Engineer: The target is an almond (Prunus dulcis) protein annotated as a predicted coiled-coil, possibly just one domain of it: MAEHKVQNKYHARDLDPSKLPKGRKPKNQQKKVCMMLPMSICCNTCGNYISEGTKFNSRKEDAAGENYFGEQILRFYFKCTKCSVELVMKTDLQNSDYVVEAGARRNFEP

The starting binder is a nanobody, numbered sequentially along its chain instead of by an antibody scheme: QVQLVESGGGVVQPGRSLRLSCAASGSIFSIYDMGWYRQAPGKQRELVASITIGNGRTNYADSVKGRFTISRDNSKNTMYLQMNSLKPEDTAVYYCYAEDLRARLYPDREEYDYWGQGTQVTVSS

Here is the predicted structure of the unmutated complex.
Amino acid sequence: MAEHKVQNKYHARDLDPSKLPKGRKPKNQQKKVCMMLPMSICCNTCGNYISEGTKFNSRKEDAAGENYFGEQILRFYFKCTKCSVELVMKTDLQNSDYVVEAGARRNFEP
Amino acid sequence: QVQLVESGGGVVQPGRSLRLSCAASGSIFSIYDMGWYRQAPGKQRELVASITIGNGRTNYADSVKGRFTISRDNSKNTMYLQMNSLKPEDTAVYYCYAEDLRARLYPDREEYDYWGQGTQVTVSS
Repeated sequence: MAEHKVQNKYHARDLDPSKLPKGRKPKNQQKKVCMMLPMSICCNTCGNYISEGTKFNSRKEDAAGENYFGEQILRFYFKCTKCSVELVMKTDLQNSDYVVEAGARRNFEP
Repeated sequence: QVQLVESGGGVVQPGRSLRLSCAASGSIFSIYDMGWYRQAPGKQRELVASITIGNGRTNYADSVKGRFTISRDNSKNTMYLQMNSLKPEDTAVYYCYAEDLRARLYPDREEYDYWGQGTQVTVSS
């Protein structure tokens, strides 16, 4: 029973900084990216269940002052599909996983 | 960049055991999953066993359940496949595999999957 990765190919083309208005850079260098949710979550505000694999227009940043043995920790901002409240997730390199930082809780499936 | 080096393959008689090792180096803290695939001549590459690094959960192909055991030491840099009760149908090239955390966020980006060069396992009398 082999999982076939090719079926879920998804191109995460982000915004090119050269396409931003000239003369001003965002302070934290956030970039718009299309992101696939890597785990199931439940929104804390409205109770909405959001499944793994749901695609989001998100904003990505380097988590300032956070790295793990020289590897950068990334933070993602996106919105609940039902109530539009802001949700925050980041990579968790210490635990080889992802963590929901704000707005939702992770659903751990058996 | 992650480099994977397999060892431990060889030729053995049916019913015997082998232990494969996979040493990982480079940017190992971004690895989410590791595992073993195998490919017999004329066949597609198939999953044999995998382990999720963060929680230690394992997954096995039905054909090897109860005979093979995937494990890692407490460091994140070496993975093992203990292969017991080997059968001629286990003959294949065995590949170590690792998946970066970013592969789950951007599944169309193949640069987040790492493969070893493979080690031959041959089970014959």

How does it sit?

Analyst: The structures and binding outcomes here are all computed, not measured in a lab. The nanobody leans mainly on CDR3 and CDR1. In CDR3, Leu101 lies along the target's Ser96–Tyr98 strand, Leu105 pairs backbones with Met36, and Arg104 forms a salt bridge with Glu52. In CDR1, Phe29 rests against the target loop bearing Tyr68, Phe69 and Glu71. Each variant is compared with the reference, meaning the best design so far.

Engineer: Take the binder's Asp113 to Asn, in CDR3, where the aspartate packs against the target's Lys5. What is the binding consequence?

Analyst: Greatly enhanced predicted binding, so this becomes the reference. Asn113 has no stable contact with the target, and the pose shifts. Removing the negative charge may let the nanobody settle more favorably, but the local contacts don't explain the gain.

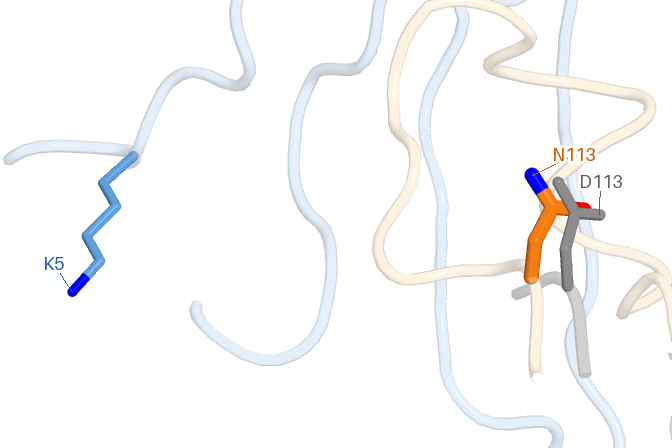
Asp113 to Asn near the target's Lys5, with the old side chain gray, the new one orange and target residues blue. Throughout, dashed lines are the polar contacts of just the one model drawn; only those that persist from model to model count as bonds in the text.

Engineer: The binder's Phe29 packs on Tyr68, Phe69 and Glu71, with a backbone hydrogen bond to Glu71. Any binding penalty from Phe29 to Tyr?

Analyst: Yes, a predicted penalty, so the reference stands. Tyr29 keeps the same contacts. Elsewhere, the binder's Tyr32 picks up Asp97 and Tyr98, and Arg104 picks up Tyr98, while Leu101 loses Ser96. The added hydroxyl may nudge the loops, though no clear cause emerges.

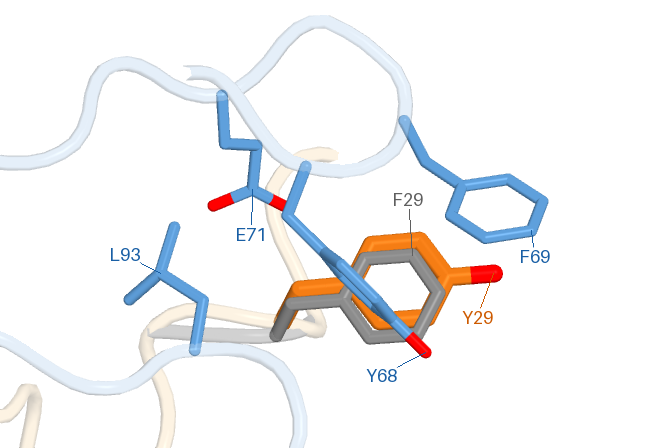
Phe29 to Tyr beside the target's Tyr68, Phe69, Glu71 and Leu93.

Engineer: Consider Ser27 to Asn in CDR1, Gly54 to Ser in CDR2, and Leu105 to Arg. Ser27 grazes the target's Glu71, and Gly54 grazes Asn95 and Ser96. Leu105, besides pairing with Met36, packs on Pro38, Phe76 and Tyr98. Gain or loss, in your view?

Analyst: Seemingly a large loss in predicted binding, with no reliable pose. Putting a charge into leucine's hydrophobic pocket is a plausible cause, but the substitutions can't be separated.

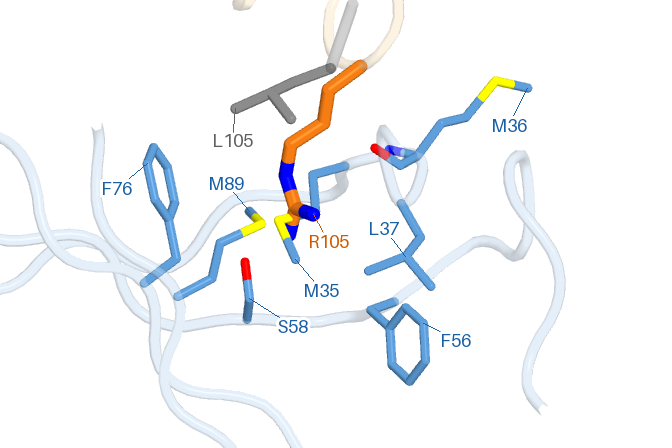
Leu105 to Arg, with the variant overlaid on the reference pose, near the target's Met35, Met36, Leu37 and Phe76.

Engineer: The binder's Leu101 packs on Ser96, Asp97 and Tyr98, with a backbone hydrogen bond to Tyr98. Can the Leu101 to Ile variant out-bind the reference?

Analyst: No, it is predicted to fall short. Ile101 preserves those contacts, and the neighboring Arg102 gains the target's Leu74. Branching closer to the backbone may fit less comfortably in this setting, but the contacts reveal no defect.

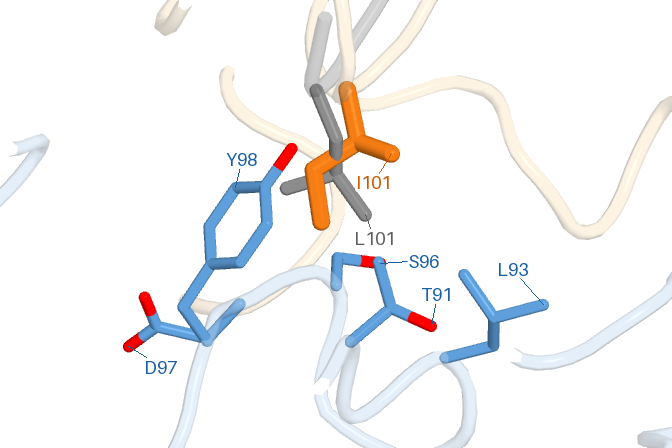
Leu101 to Ile among the target's Thr91, Leu93, Ser96, Asp97 and Tyr98.

Engineer: At the same position along that strand, what does Leu101 to Arg do to binding?

Analyst: It sharply reduces predicted binding, and no dependable pose emerges. Although the target's Asp97 is nearby, a long, charged side chain probably can't replace compact hydrophobic packing here.

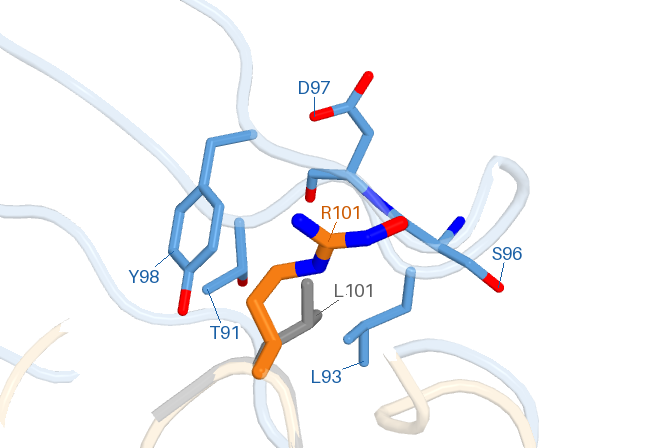
Leu101 to Arg with the target's Thr91, Leu93, Ser96, Asp97 and Tyr98.

Engineer: Now Ile28 to Thr and Ser30 to Gly in CDR1, with Leu105 to Ile. Ile28 brushes the target's Glu71, Ser30 makes a backbone hydrogen bond to it, and Leu105 fills its pocket. Is there a penalty?

Analyst: Yes, binding is expected to weaken. Thr28 makes no lasting contact, and Gly30 gives up the hydrogen bond and only skims Leu93. Ile105 retains leucine's contacts. A looser CDR1 could be responsible, though an altered fit at 105 remains possible.

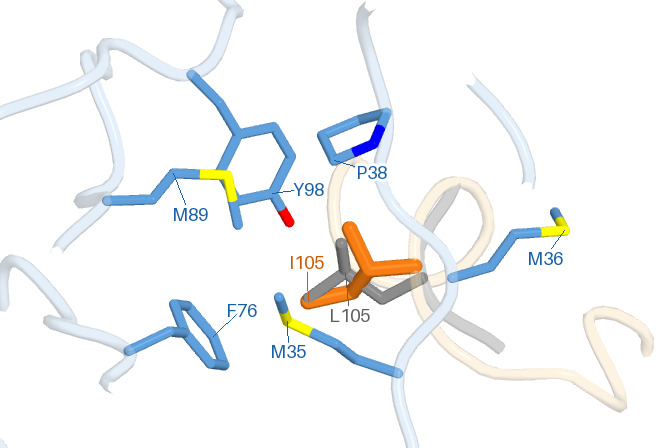
Leu105 to Ile among the target's Met35, Met36, Pro38, Phe76, Met89 and Tyr98.

Engineer: How about Gly26 to Arg and Ile31 to Phe in CDR1, plus Arg109 to Leu in CDR3? Ile31 just reaches the target's Ser96, and the others have no regular partner. Would you call that a gain or a loss?

Analyst: A loss, by the prediction. Arg26 packs against Glu71 and forms a salt bridge with it, Phe31 still only brushes Ser96, and Leu109 finds no partner. The binder's Phe29 trades packing on Glu71 for a backbone hydrogen bond to Ser96, and Tyr106 gains Cys34. An exposed salt bridge competes with water and may add little, but no single substitution can be blamed.

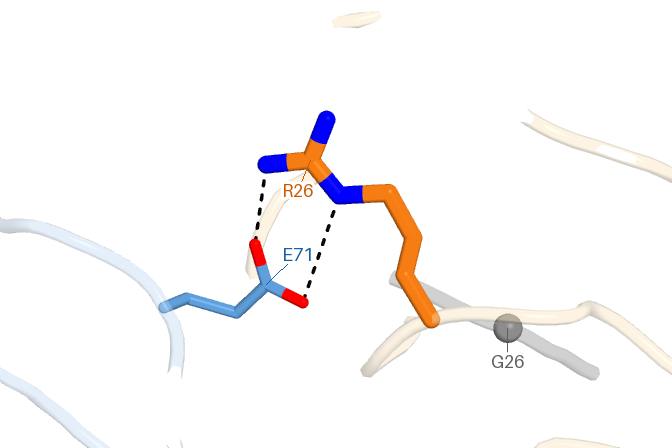
Gly26 to Arg beside the target's Glu71.

Engineer: Can Gly26 to Asp alone, at that non-contacting position, out-bind the reference?

Analyst: No, they roughly tie in predicted binding, and the reference stays. Asp26 also remains clear of the target, which probably explains the tolerance. Phe29 makes the same trade of Glu71 for Ser96, so that trade needn't be costly.

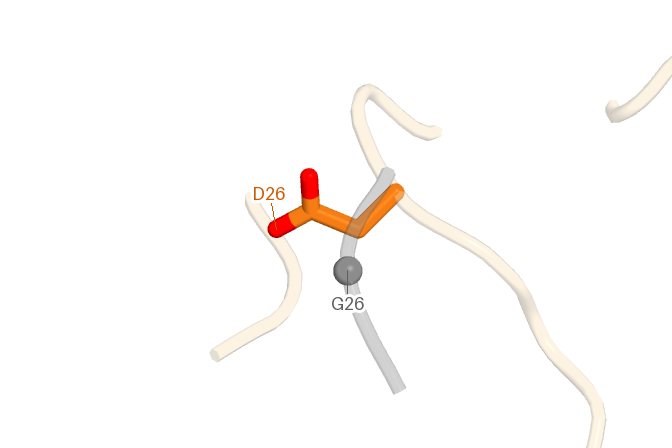
Gly26 to Asp, with no target residue close enough to be drawn.

Engineer: Take Ser27 to Phe, Phe29 to Gln and Arg104 to Tyr. Ser27 grazes Glu71 and Phe29 sits against the Tyr68 loop. Arg104 bridges to Glu52, packs on Pro38 and hydrogen-bonds to its backbone. Sum up the effect on binding.

Analyst: Much weaker predicted binding, without a credible pose. The variant removes both an aromatic ring from CDR1 and the charge that pairs with the target's Glu52. Either could matter, as could the new bulk at 27.

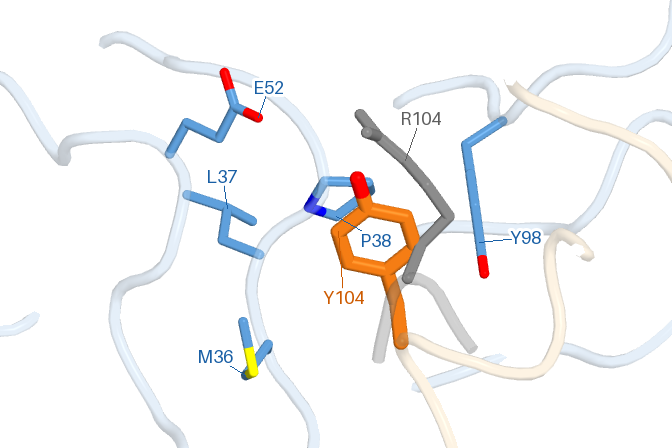
Arg104 to Tyr near the target's Met36, Leu37, Pro38, Glu52 and Tyr98.

Engineer: Suppose we combine Phe29 to Tyr, Ile31 to Leu and Leu101 to Ile. The old residues touch the target's Tyr68 loop, Ser96 lightly, and the Ser96–Tyr98 strand, respectively. Any penalty?

Analyst: None; it's a predicted bonus, and all three substitutions enter the reference. Tyr29 holds Tyr68 and Phe69 but releases Glu71, which now hydrogen-bonds to the binder's Ser27. Leu31 still only grazes Ser96. Ile101 packs on Leu93, Asp97 and Tyr98 and keeps its backbone bond, while Arg102 gains Leu74. Tyr29 and Ile101 each fared worse alone, so their effects seem to depend on context. Leu31 may help the loops settle together, but it isn't tested by itself.

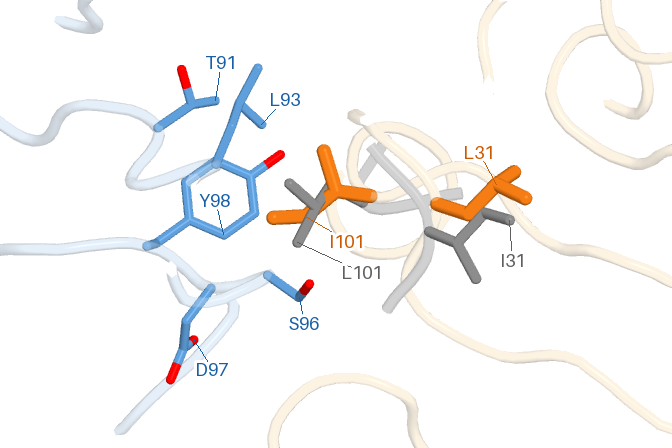
Leu101 to Ile and Ile31 to Leu with the target's Thr91, Leu93, Ser96, Asp97 and Tyr98.

Engineer: The binder's Arg102 now packs on Leu74. Is Arg102 to Lys a gain or a loss?

Analyst: Seemingly a heavy loss, since the prediction no longer yields a trustworthy pose. Lysine keeps the charge, so arginine's reach or its flat, hydrogen-bonding guanidinium group probably matters, whether against the target or in shaping CDR3.

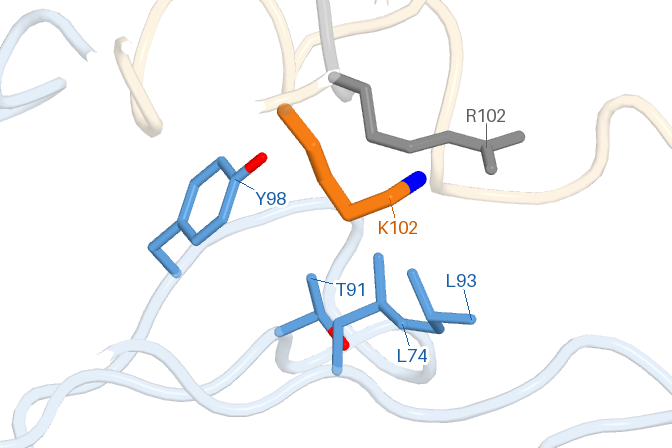
Arg102 to Lys, with the variant overlaid on the reference pose, near the target's Leu74, Thr91, Leu93 and Tyr98.

Engineer: The binder's Ser30 now rests on Leu93. Leu105 packs on Met35, Pro38, Phe76 and Tyr98 and pairs with Met36. Can Ser30 to Asp with Leu105 to Arg out-bind the reference?

Analyst: No, it is predicted to fall far short, in a different pose. Asp30 forms a salt bridge with the target's Lys60, while Arg105 leaves the pocket and only brushes Asn95 and Ser96. Both variants carrying Arg105 fare badly, suggesting that the pocket rejects charge, though neither isolates it.

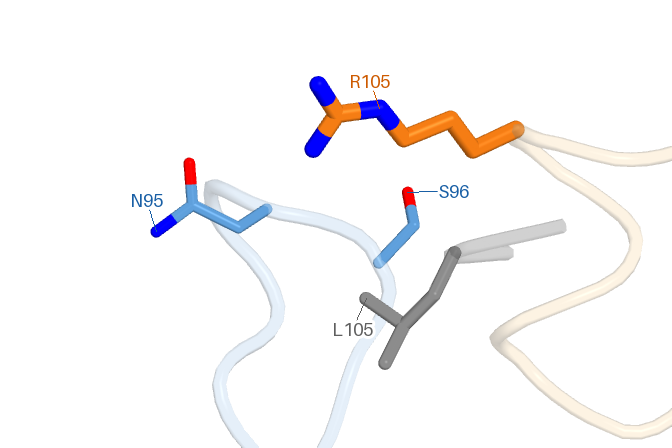
Leu105 to Arg, with the reference binder overlaid on the variant's pose, near the target's Asn95 and Ser96.

Engineer: In CDR2, Ile53 packs on the target's Ser96, and Gly54 skims Asn95 and Ser96. What follows for binding from Ile53 to Val with Gly54 to Ala?

Analyst: A large predicted reduction. The shorter Val53 loses its contact, while Ala54 packs on Asn95 and Ser96. The added methyl may crowd the target or restrict a turn that needs glycine, but lost isoleucine packing could equally be the cause.

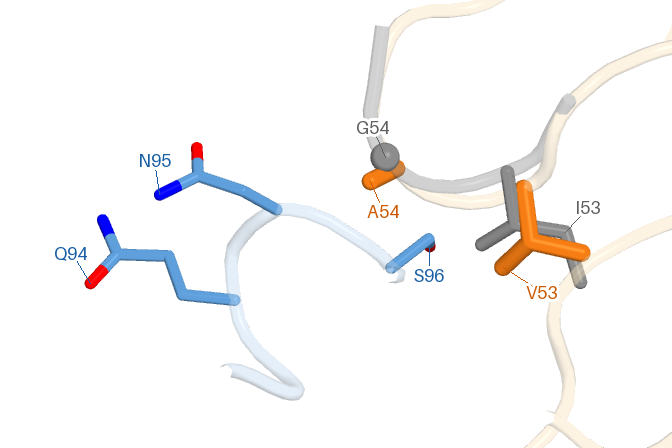
Gly54 to Ala and Ile53 to Val, with the reference binder overlaid on the variant's pose, near the target's Gln94, Asn95 and Ser96.

Engineer: The binder's Ile101 sits against Leu93, Asp97 and Tyr98. Does Ile101 to Arg carry a penalty?

Analyst: Yes, a severe predicted one, leaving no convincing pose. Arginine here has now done badly as a lone substitution in two backgrounds, which supports a preference for a compact hydrophobic side chain.

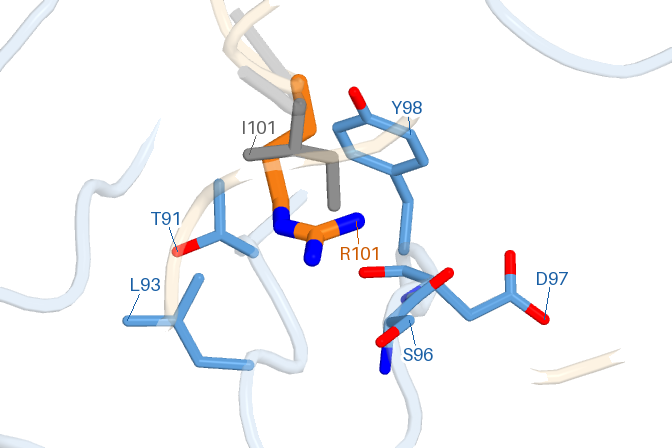
Ile101 to Arg among the target's Thr91, Leu93, Ser96, Asp97 and Tyr98.

Engineer: In CDR1, Ser30 packs on the target's Leu93 and Tyr32 now only grazes Ser96. How do you judge Ser30 to Val with Tyr32 to Lys, gain or loss?

Analyst: Seemingly a gain in predicted binding, and both substitutions join the reference. Val30 packs on Glu71, Lys32 packs on Tyr98, and the binder's Leu31 gains a backbone hydrogen bond to Ser96. Valine may steady the loop, and lysine may suit the aromatic ring and nearby acidic Asp97, though no salt bridge appears. The credit belongs to the pair.

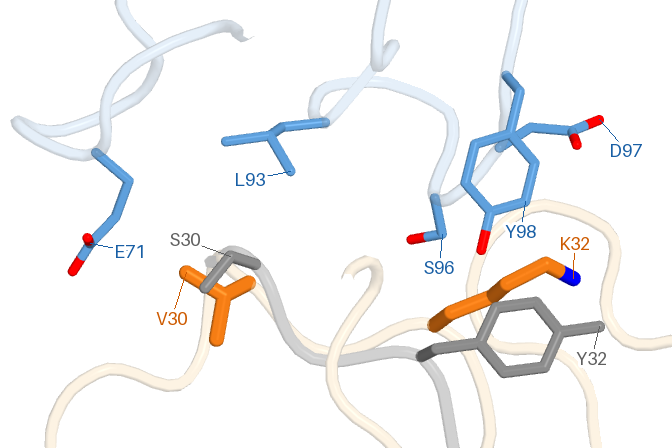
Tyr32 to Lys and Ser30 to Val with the target's Glu71, Leu93, Ser96, Asp97 and Tyr98.

Engineer: Pro107 in CDR3 packs on the target's Met36. Can Pro107 to Leu out-bind the reference?

Analyst: No, its predicted binding falls short. Leu107 keeps Met36 and adds Glu3, His4 and Lys55, but the binder's Ile101 loses Thr91 and Tyr106 loses Val33. Proline's rigidity probably holds CDR3 in a shape worth more than the added contacts.

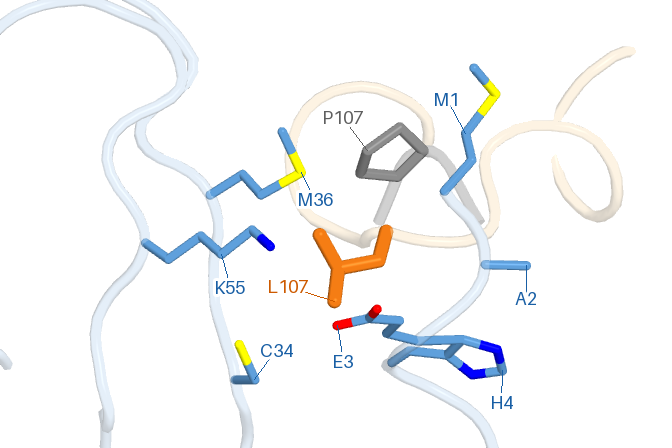
Pro107 to Leu, with the reference binder overlaid on the variant's pose, near the target's Glu3, His4, Met36 and Lys55.

Engineer: Which design comes out best overall?

Analyst: The one carrying Phe29 to Tyr, Ser30 to Val, Ile31 to Leu, Tyr32 to Lys, Leu101 to Ile and Asp113 to Asn. It is predicted to bind far better than the start, with a confidently modelled interface: QVQLVESGGGVVQPGRSLRLSCAASGSIYVLKDMGWYRQAPGKQRELVASITIGNGRTNYADSVKGRFTISRDNSKNTMYLQMNSLKPEDTAVYYCYAEDIRARLYPDREEYNYWGQGTQVTVSS

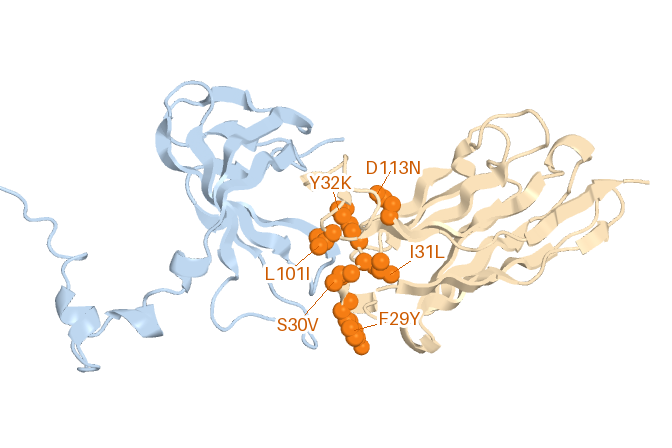
The whole final complex, with the target pale blue, the binder pale orange and side chains that differ from the start as orange spheres.

Engineer: So what does this target want from a binder?

Analyst: The predictions favor a CDR3 that combines backbone hydrogen bonds with hydrophobic packing. Position 101 suits isoleucine or leucine, depending on context, against the target's Leu93 and Ser96–Tyr98 strand. Leu105 pairs with Met36 and packs among Pro38, Phe76 and Tyr98. Around them, the best design keeps Arg102 on Leu74, Arg104 opposite Glu52, Tyr106 on Val33 and Met35, and the rigid Pro107 on Met36. Position 113 does better with neutral asparagine than aspartate.

In CDR1, they favor an aromatic residue at 29 against the target's Tyr68 and Phe69, with Ser27 and Val30 at Glu71, Leu31's backbone at Ser96 and Lys32 on Tyr98.

They argue against arginine at 101, lysine at 102 and leucine at 107. Less certainly, because the evidence comes from combined substitutions, they discourage charge at 105 and replacing Arg104 or the Ile53–Gly54 pair. A new salt bridge or extra contacts need not improve predicted binding, and substitutions that lose alone can still gain in combination.